# Substitutions in an antibody Fv against a DUF4325 domain-containing protein

Target, the DUF4325 domain-containing protein from Methanosphaera sp. rholeuAM74: MTIELKIVNYLDEYLISDKMAIALFNQIKNISDEKIIFDFTDVKHITPDFATQYVFIRENMAKNIEEINLTEEQKAIFMIAKIEL

Starting Fv, with the heavy chain (HC) and light chain (LC) each numbered sequentially: VH: QVQLVQSGAEVKKPGASVKVSCKASGYTYIGRPFNWVRQAPGQGLEWMGWINPKYGETNYAQKVQGRVTMTADTSTSTAYMDLRSLRSDDTAVYYCARKVFYTIGGLWYFKIVWGQGTTVTVSS VL: DIVMTQTPLSLSVTPGQPASISCKSSQSLVDSRGDTPFYWYLQKPGQPPQLLIYEASLRASGVPDRFSGSGSGTDFTLKISRVEAEDVGIYYCMQSLQLPRTFGQGTKVEIK

The predicted pose of the binder on its target:
């Protein structure tokens, strides 16, 4: 089963801190669906601190997480958040 | 502007220990790892491990597992690499390295910042 | 561990001429999301390494466009379209798909 969740319904238009990424994943931890699609519609800003923590949590989860409606700038911040060394 | 400043050169005998420091300046986020990479004379680069200073989490390369301890002091933004039971093949320049984000015109960029290197010479 | 094999190990280039460096990994570097955590570094004489290319083909900030990376899976290439004096040094490929991070042996580029 797949569920789509709008990020701004759980957080804010401005995704600033690592603590916000932790809060997002805590809010959805009990969702039973196998796949979660995060919809980034109306997100205005994502910082490296949010993106770094988000990627870390996502990659250490058993659940399938996908992102939709990212701007090109937001795709870029998530890409550079994955870069190690 | 972010800089990584490492402690000075060390000369050690086999069996001794060395502790290299790496201080970050101009830096605000503590949750990004410090990586340690070494380079023996005339040789290539060898990754040794990393420490996440926020959580104290570490990962060490197998070759140095059991002889290395990486620590960090978040109040001083300083990472440490302690290598014990030194051997002559531990002679190398030791680098710390860290990803740093910055903004220009509201857009985010990154770079990998390297310390200047610390020469450790192990000889009898 | 993932083994990274560079060829050639040494390269002597006339200024203004192209250069090409190959790196082969012992296994595919494509991750579960389709990304390729593959990098090129340059270590100029007396300096720490500096990042040139990430994600196999993306130039790091401030890297001149005469540097280009290509390749996928296990076979990767760095090209310098017109070598300049400041390009002298040792070039390393690196992977971050798995721990430990591993580097190629290095390719020394010299001006002749």

Every structure and binding outcome described here came from computation, and none was measured in an experiment.

1. LC D31->E, in CDR-L1, was predicted to be neutral, and the starting design remained the incumbent. The aspartate had formed a salt bridge with target K82. Glutamate kept the charge but, one carbon longer, found no stable partner, which suggested that this bridge contributed little.

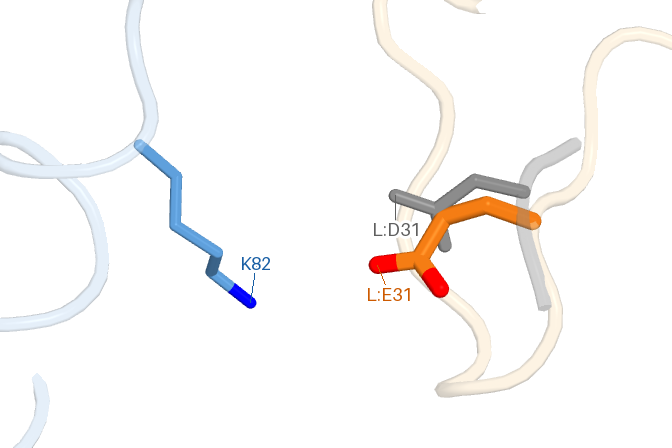
LC D31->E near target K82, with the old side chain in gray, the new one in orange and target residues in blue, as in all close-ups. In every panel, a dashed line is a polar contact in that particular model; some don't hold up in repeat predictions, and the text doesn't count them.

2. HC Y109->S, in CDR-H3, gave a predicted gain and became the incumbent. Both side chains only grazed target I80. Elsewhere, HC Y29 lost its hydrogen bond and packing with target D18, and HC F101 came away from target I77. These contacts did not explain the improvement.

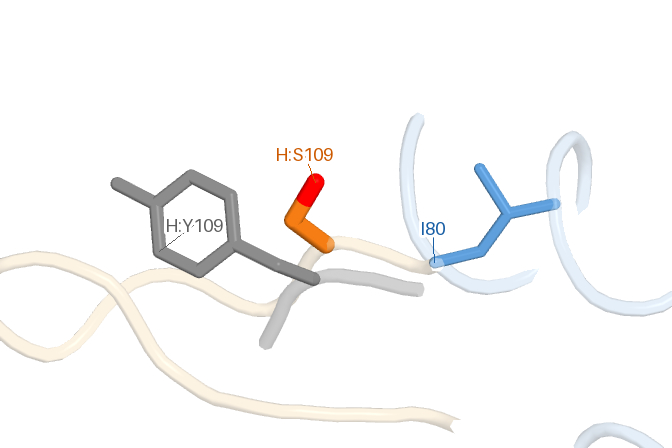
HC Y109->S beside target I80.

3. HC F110->K, in CDR-H3, was computed to be strongly unfavorable and was rejected. The phenylalanine had rested against target I80 and I83, whereas the lysine variant could not be placed reliably on the target. Its contacts were therefore unknown, but burying a charge against these isoleucines would plausibly be costly.

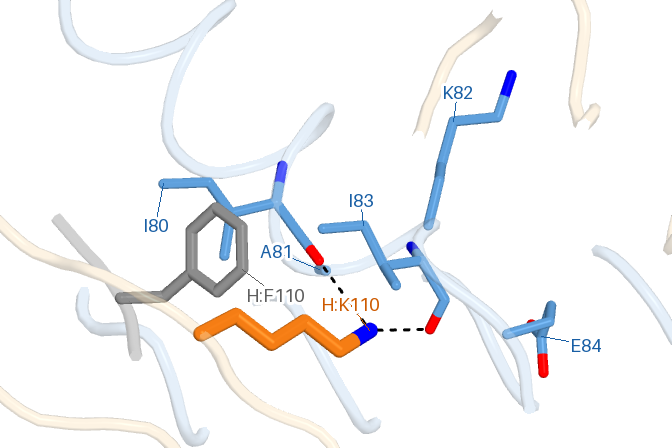
HC F110->K with target residues I80 through E84.

4. HC K54->H, HC F110->L and LC R101->K together brought a large predicted loss, leaving the incumbent in place. In the incumbent, HC K54 in CDR-H2 formed a salt bridge with target D18, and HC F110 covered target I80 and I83. LC R101 in CDR-L3 paired with target E84 and hydrogen-bonded to the target L85 backbone. The variant's binding geometry was too uncertain to interpret, and no single substitution could be blamed.

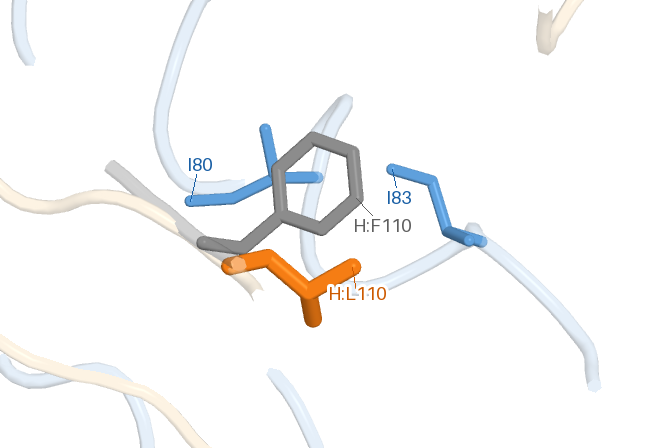
HC F110->L beside target I80 and I83.

5. LC R101->T left computed binding about level and was not kept. Threonine gave up the arginine's salt bridge and packing with target E84 and its hydrogen bond to target L85, which it only brushed. Meanwhile, HC N35 gained a hydrogen bond to the target E84 backbone, and LC Y54 packed against target M79. The arginine appeared replaceable, perhaps because other residues compensated.

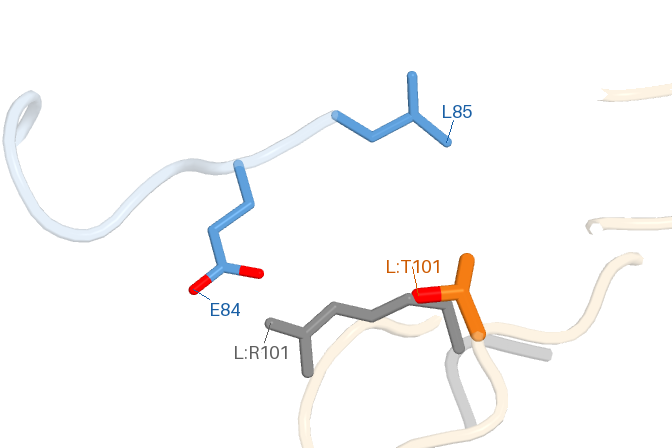
LC R101->T near target E84 and L85.

6. HC P33->R, in CDR-H1, was predicted to boost binding, and this variant took over as the incumbent. Proline had made no lasting contact, while arginine formed a salt bridge with E84 in the target's terminal loop. HC W108 also gained packing on target E73, and HC Y29 lost its packing on target D49. A side chain long enough to reach target E84 was a likely source of the benefit.

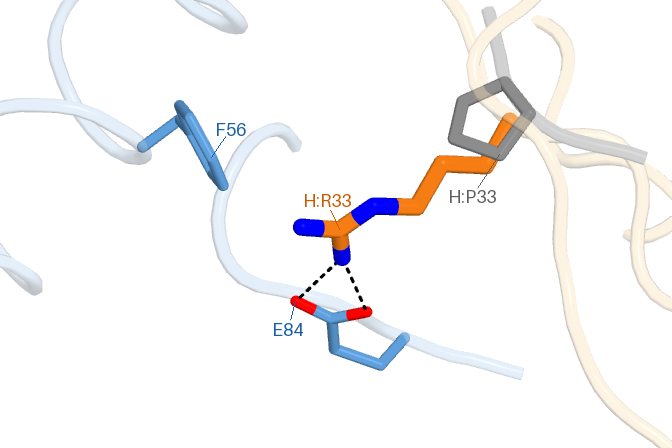
HC P33->R with target F56 and E84.

7. LC A60->L, in CDR-L2, was predicted to be neutral and was set aside. Neither residue engaged the target, so the added hydrophobic surface apparently had nothing to cover.

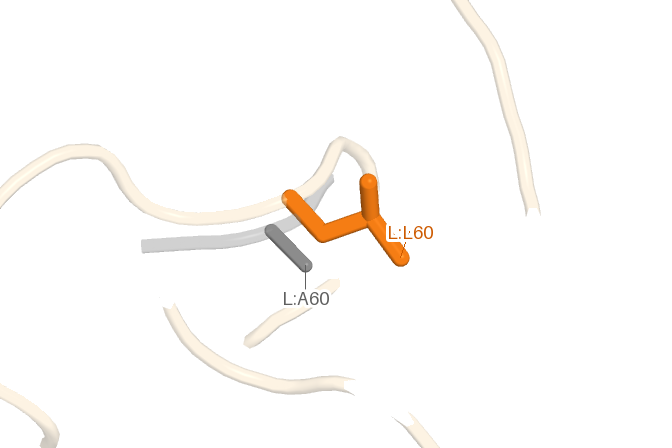
LC A60->L, with no target residue close enough to draw.

8. With HC K111->R, in CDR-H3, computed binding scarcely moved, and the incumbent stood. The substitution preserved the positive charge at a position where neither side chain held a contact with the target.

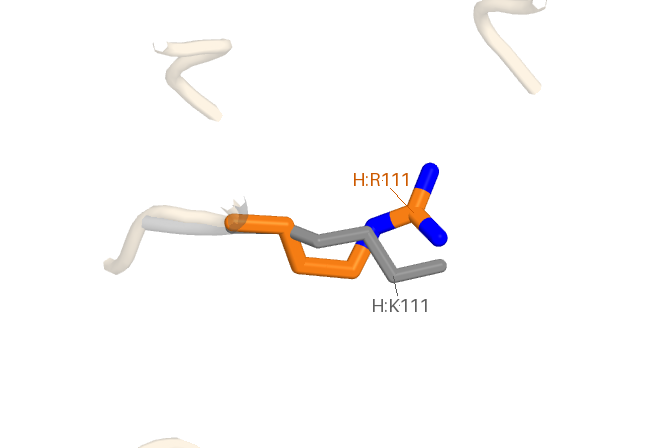
HC K111->R, with no target residue within drawing range.

9. LC D31->S made no appreciable predicted difference and was not adopted. Serine dropped the salt bridge to target K82, while nearby LC D35 gained packing against that lysine. As with glutamate in variant 1, the bridge seemed dispensable, possibly because LC D35 also offered target K82 a negative charge.

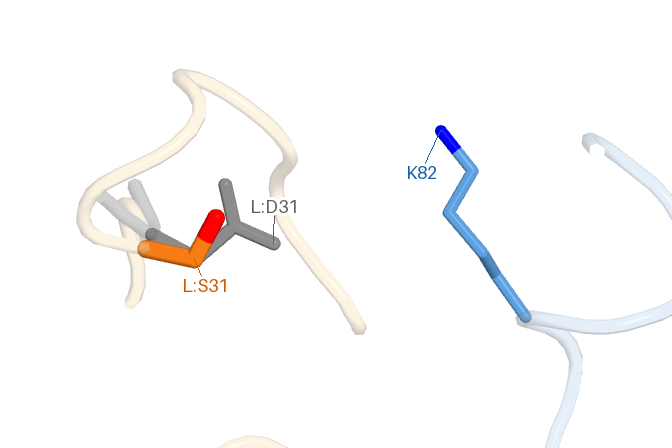
LC D31->S near target K82.

10. HC F110->Y combined with LC R33->T was predicted to be deleterious and was discarded. Tyrosine preserved the ring's packing on target I80 and I83. The CDR-L1 arginine, although close to the like charges of target R58 and K82, had packed on R58 and reached a target strand, forming a salt bridge with E67 and a hydrogen bond to the I65 backbone. Threonine replaced all this with a hydrogen bond to target K82. Losing the strand contacts may have outweighed any relief from repulsion, but the added tyrosine hydroxyl could also have mattered.

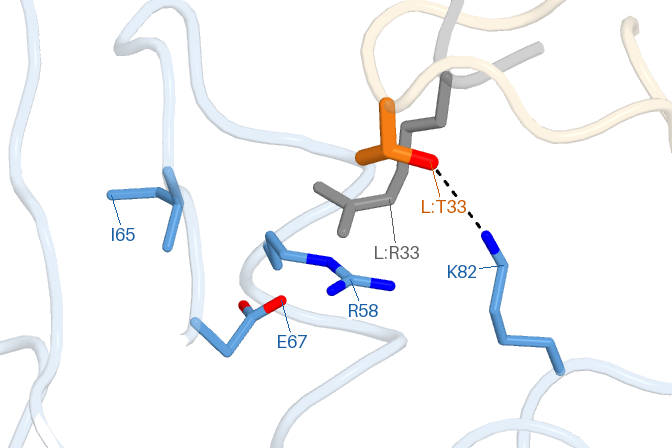
LC R33->T with target R58, I65, E67 and K82.

11. Computed binding went down with HC E57->M, HC K99->I and LC D35->Y, so none was retained. Methionine in CDR-H2 packed against target F56, which glutamate had only skimmed. The LC tyrosine traded a salt bridge with target K82 for packing on target M79. HC K99 in CDR-H3 had hydrogen-bonded to the backbone of target I80, A81 and I83, where a helix ends and exposed carbonyls suit a positive amine. Isoleucine packed on target I83 and E84 but could not supply those bonds, a plausible though unisolated cause of the loss.

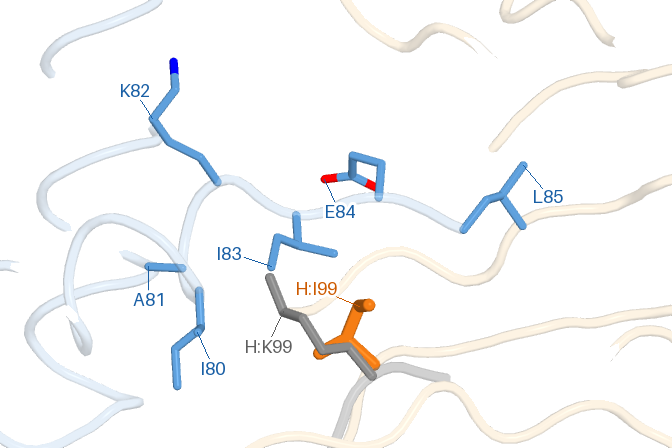
HC K99->I with target residues I80 through L85.

12. LC Y39->V, in CDR-L1, was computed to be neutral, and the incumbent was unchanged. Tyrosine had packed on target I83 and hydrogen-bonded to the target E84 backbone, while the smaller valine merely brushed target L85. HC Y29 regained contacts with target D18 and D49, perhaps offsetting this and the packing lost by HC F101 and HC W108.

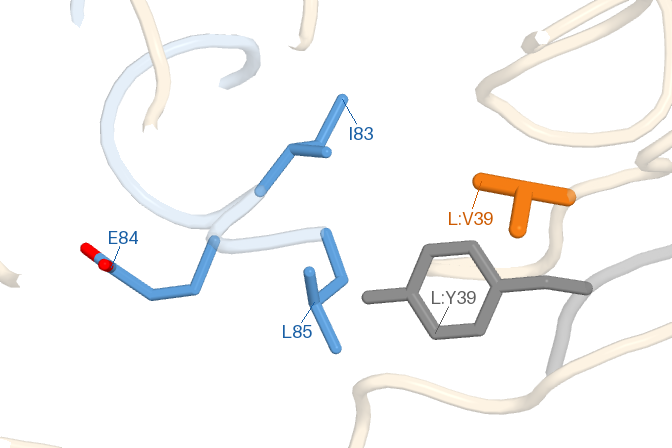
LC Y39->V near target I83, E84 and L85.

13. HC I30->S together with LC R101->L was computed to be favorable, and both entered the incumbent. HC position 30, in CDR-H1, had no steady contact before or after. Leucine exchanged the arginine's salt bridge with target E84 for hydrophobic packing on target L85, and HC N35 gained a hydrogen bond to target E84. Leucine may have covered target L85 better than threonine had in variant 5, at a time when HC R33 was available to pair with the glutamate. The two substitutions were not tested separately.

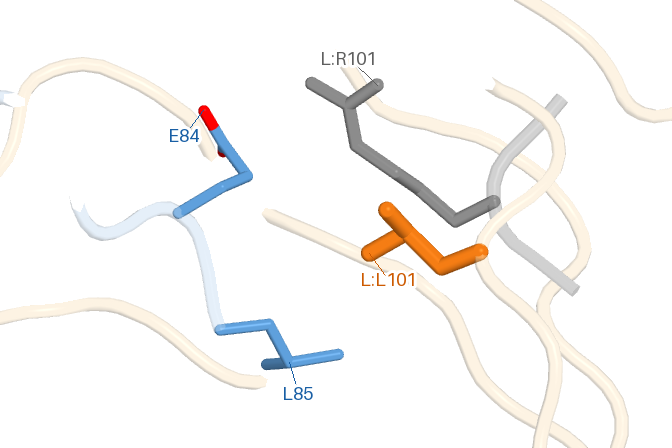
LC R101->L beside target E84 and L85.

14. HC R32->K, HC I112->Y and LC R33->S were together predicted to diminish binding sharply and were rejected. The CDR-H1 lysine formed salt bridges with target D18 and D49, where arginine had packed on target T52. In CDR-H3, tyrosine extended the isoleucine's packing on target L85 to E84 and hydrogen-bonded to the backbone of both. Serine, like threonine in variant 10, bonded to target K82 but abandoned target R58, I65 and E67. The recurrence cast suspicion on losing LC R33, although crowding by the tyrosine was also possible. The new polar contacts evidently did not compensate.

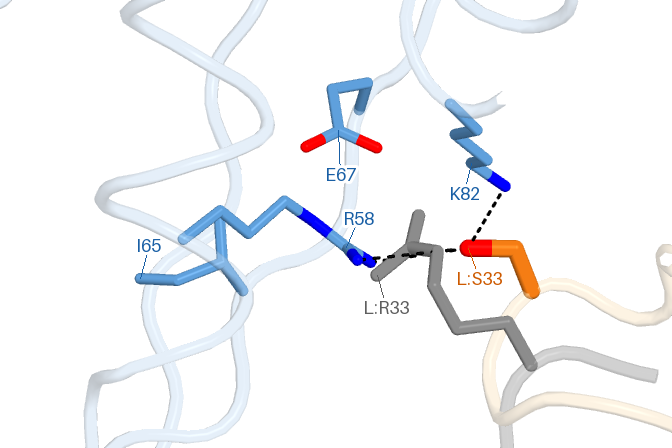
LC R33->S with target R58, I65, E67 and K82.

15. HC R33->Y, HC N52->D and HC K111->R produced a predicted gain, and all were carried forward. Tyrosine kept the arginine's packing against target E84 without its salt bridge, and the HC N35 hydrogen bond moved to that glutamate's backbone. HC positions 52, in CDR-H2, and 111 had no stable target contact in either form, and HC K111->R had been neutral in variant 8. The source of the gain remained unclear, but contact with target E84 apparently did not require a positive charge.

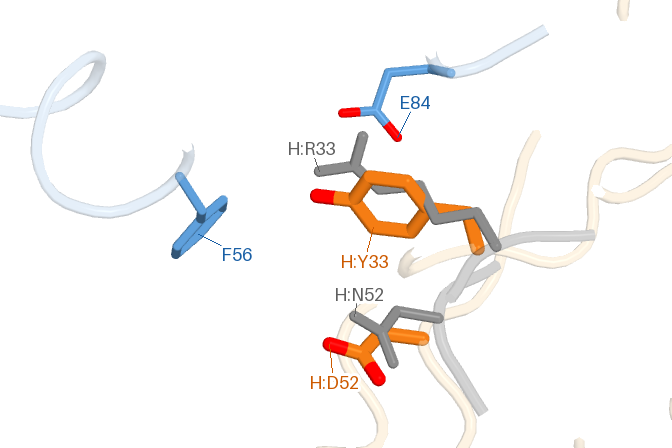
HC R33->Y and HC N52->D with target F56 and E84.

16. HC W108->V, in CDR-H3, was predicted to be neutral and was not taken up. Tryptophan had spanned target P48, E73 and I77 and hydrogen-bonded to E73. Valine retained only target I77, and HC L107 also lost its packing on target E73. The large ring thus seemed less important than its contacts implied.

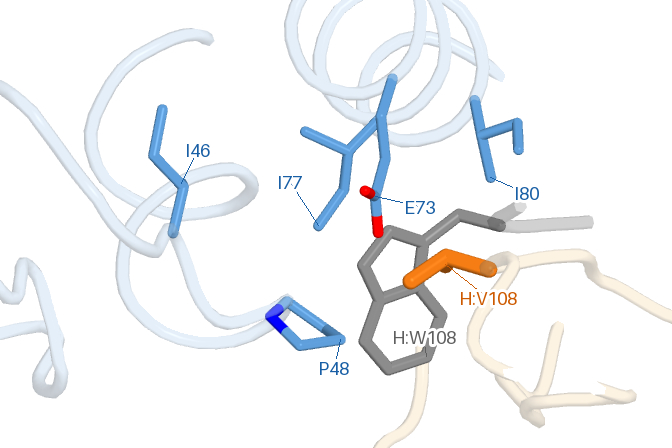
HC W108->V with target I46, P48, E73, I77 and I80.

17. HC S109->M brought neither a predicted gain nor a loss, and serine stayed. Methionine, like serine and tyrosine before it, made only glancing contact with target I80. Its tolerance argued against small size alone as the reason serine had outperformed tyrosine.

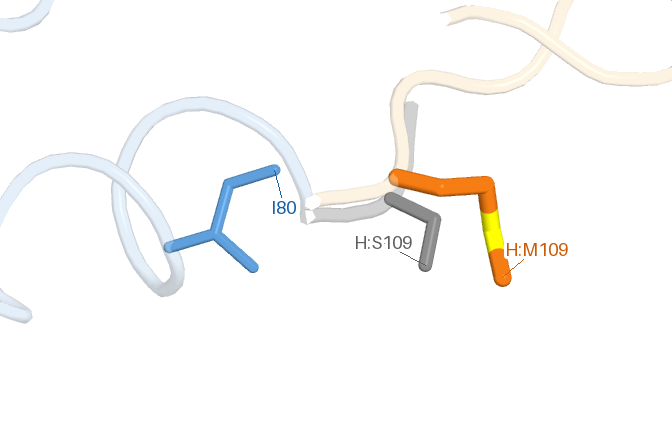
HC S109->M beside target I80.

The best design overall was variant 15, which had a confidently modelled interface and far better predicted binding than the start. It carried HC I30->S, P33->Y, N52->D, Y109->S and K111->R, along with LC R101->L.

Final Fv: VH: QVQLVQSGAEVKKPGASVKVSCKASGYTYSGRYFNWVRQAPGQGLEWMGWIDPKYGETNYAQKVQGRVTMTADTSTSTAYMDLRSLRSDDTAVYYCARKVFYTIGGLWSFRIVWGQGTTVTVSS VL: DIVMTQTPLSLSVTPGQPASISCKSSQSLVDSRGDTPFYWYLQKPGQPPQLLIYEASLRASGVPDRFSGSGSGTDFTLKISRVEAEDVGIYYCMQSLQLPLTFGQGTKVEIK

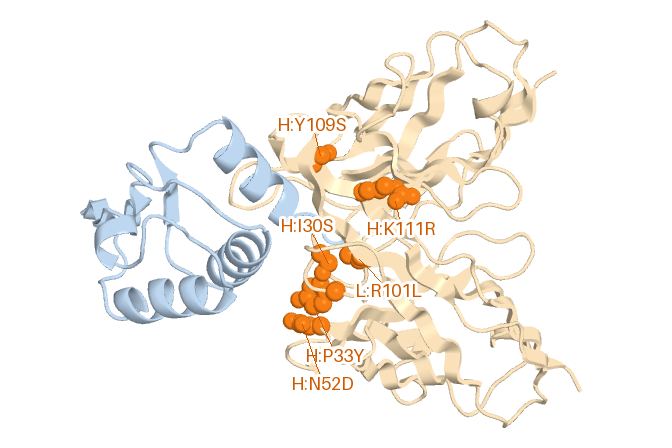
The whole final complex, with the target in pale blue, the binder in pale orange and side chains that differ from the start as orange spheres.

The predictions favored a binder that enclosed the target's last helix and terminal loop, from I80 to L85. They supported hydrophobic cover for target I80 and I83, supplied by HC F110, with HC K99 donating hydrogen bonds to the adjacent backbone. Target L85 suited nonpolar neighbors such as LC L101 and HC I112, and target E84 suited a large side chain at HC position 33, either arginine or tyrosine. Beyond this core, the favored designs kept LC R33 reaching target I65 and E67 and HC K54 paired with target D18, though neither residue, nor HC K99, was tested alone.

The clearest thing to avoid was lysine in place of HC F110. Variants that shortened LC R33 or made HC K99 hydrophobic also lost predicted binding, always alongside other substitutions. By contrast, LC D31, LC Y39 and HC W108 each tolerated replacement despite their contacts. The predictions favored preserving the hydrophobic core and its backbone hydrogen bonds over simply adding salt bridges.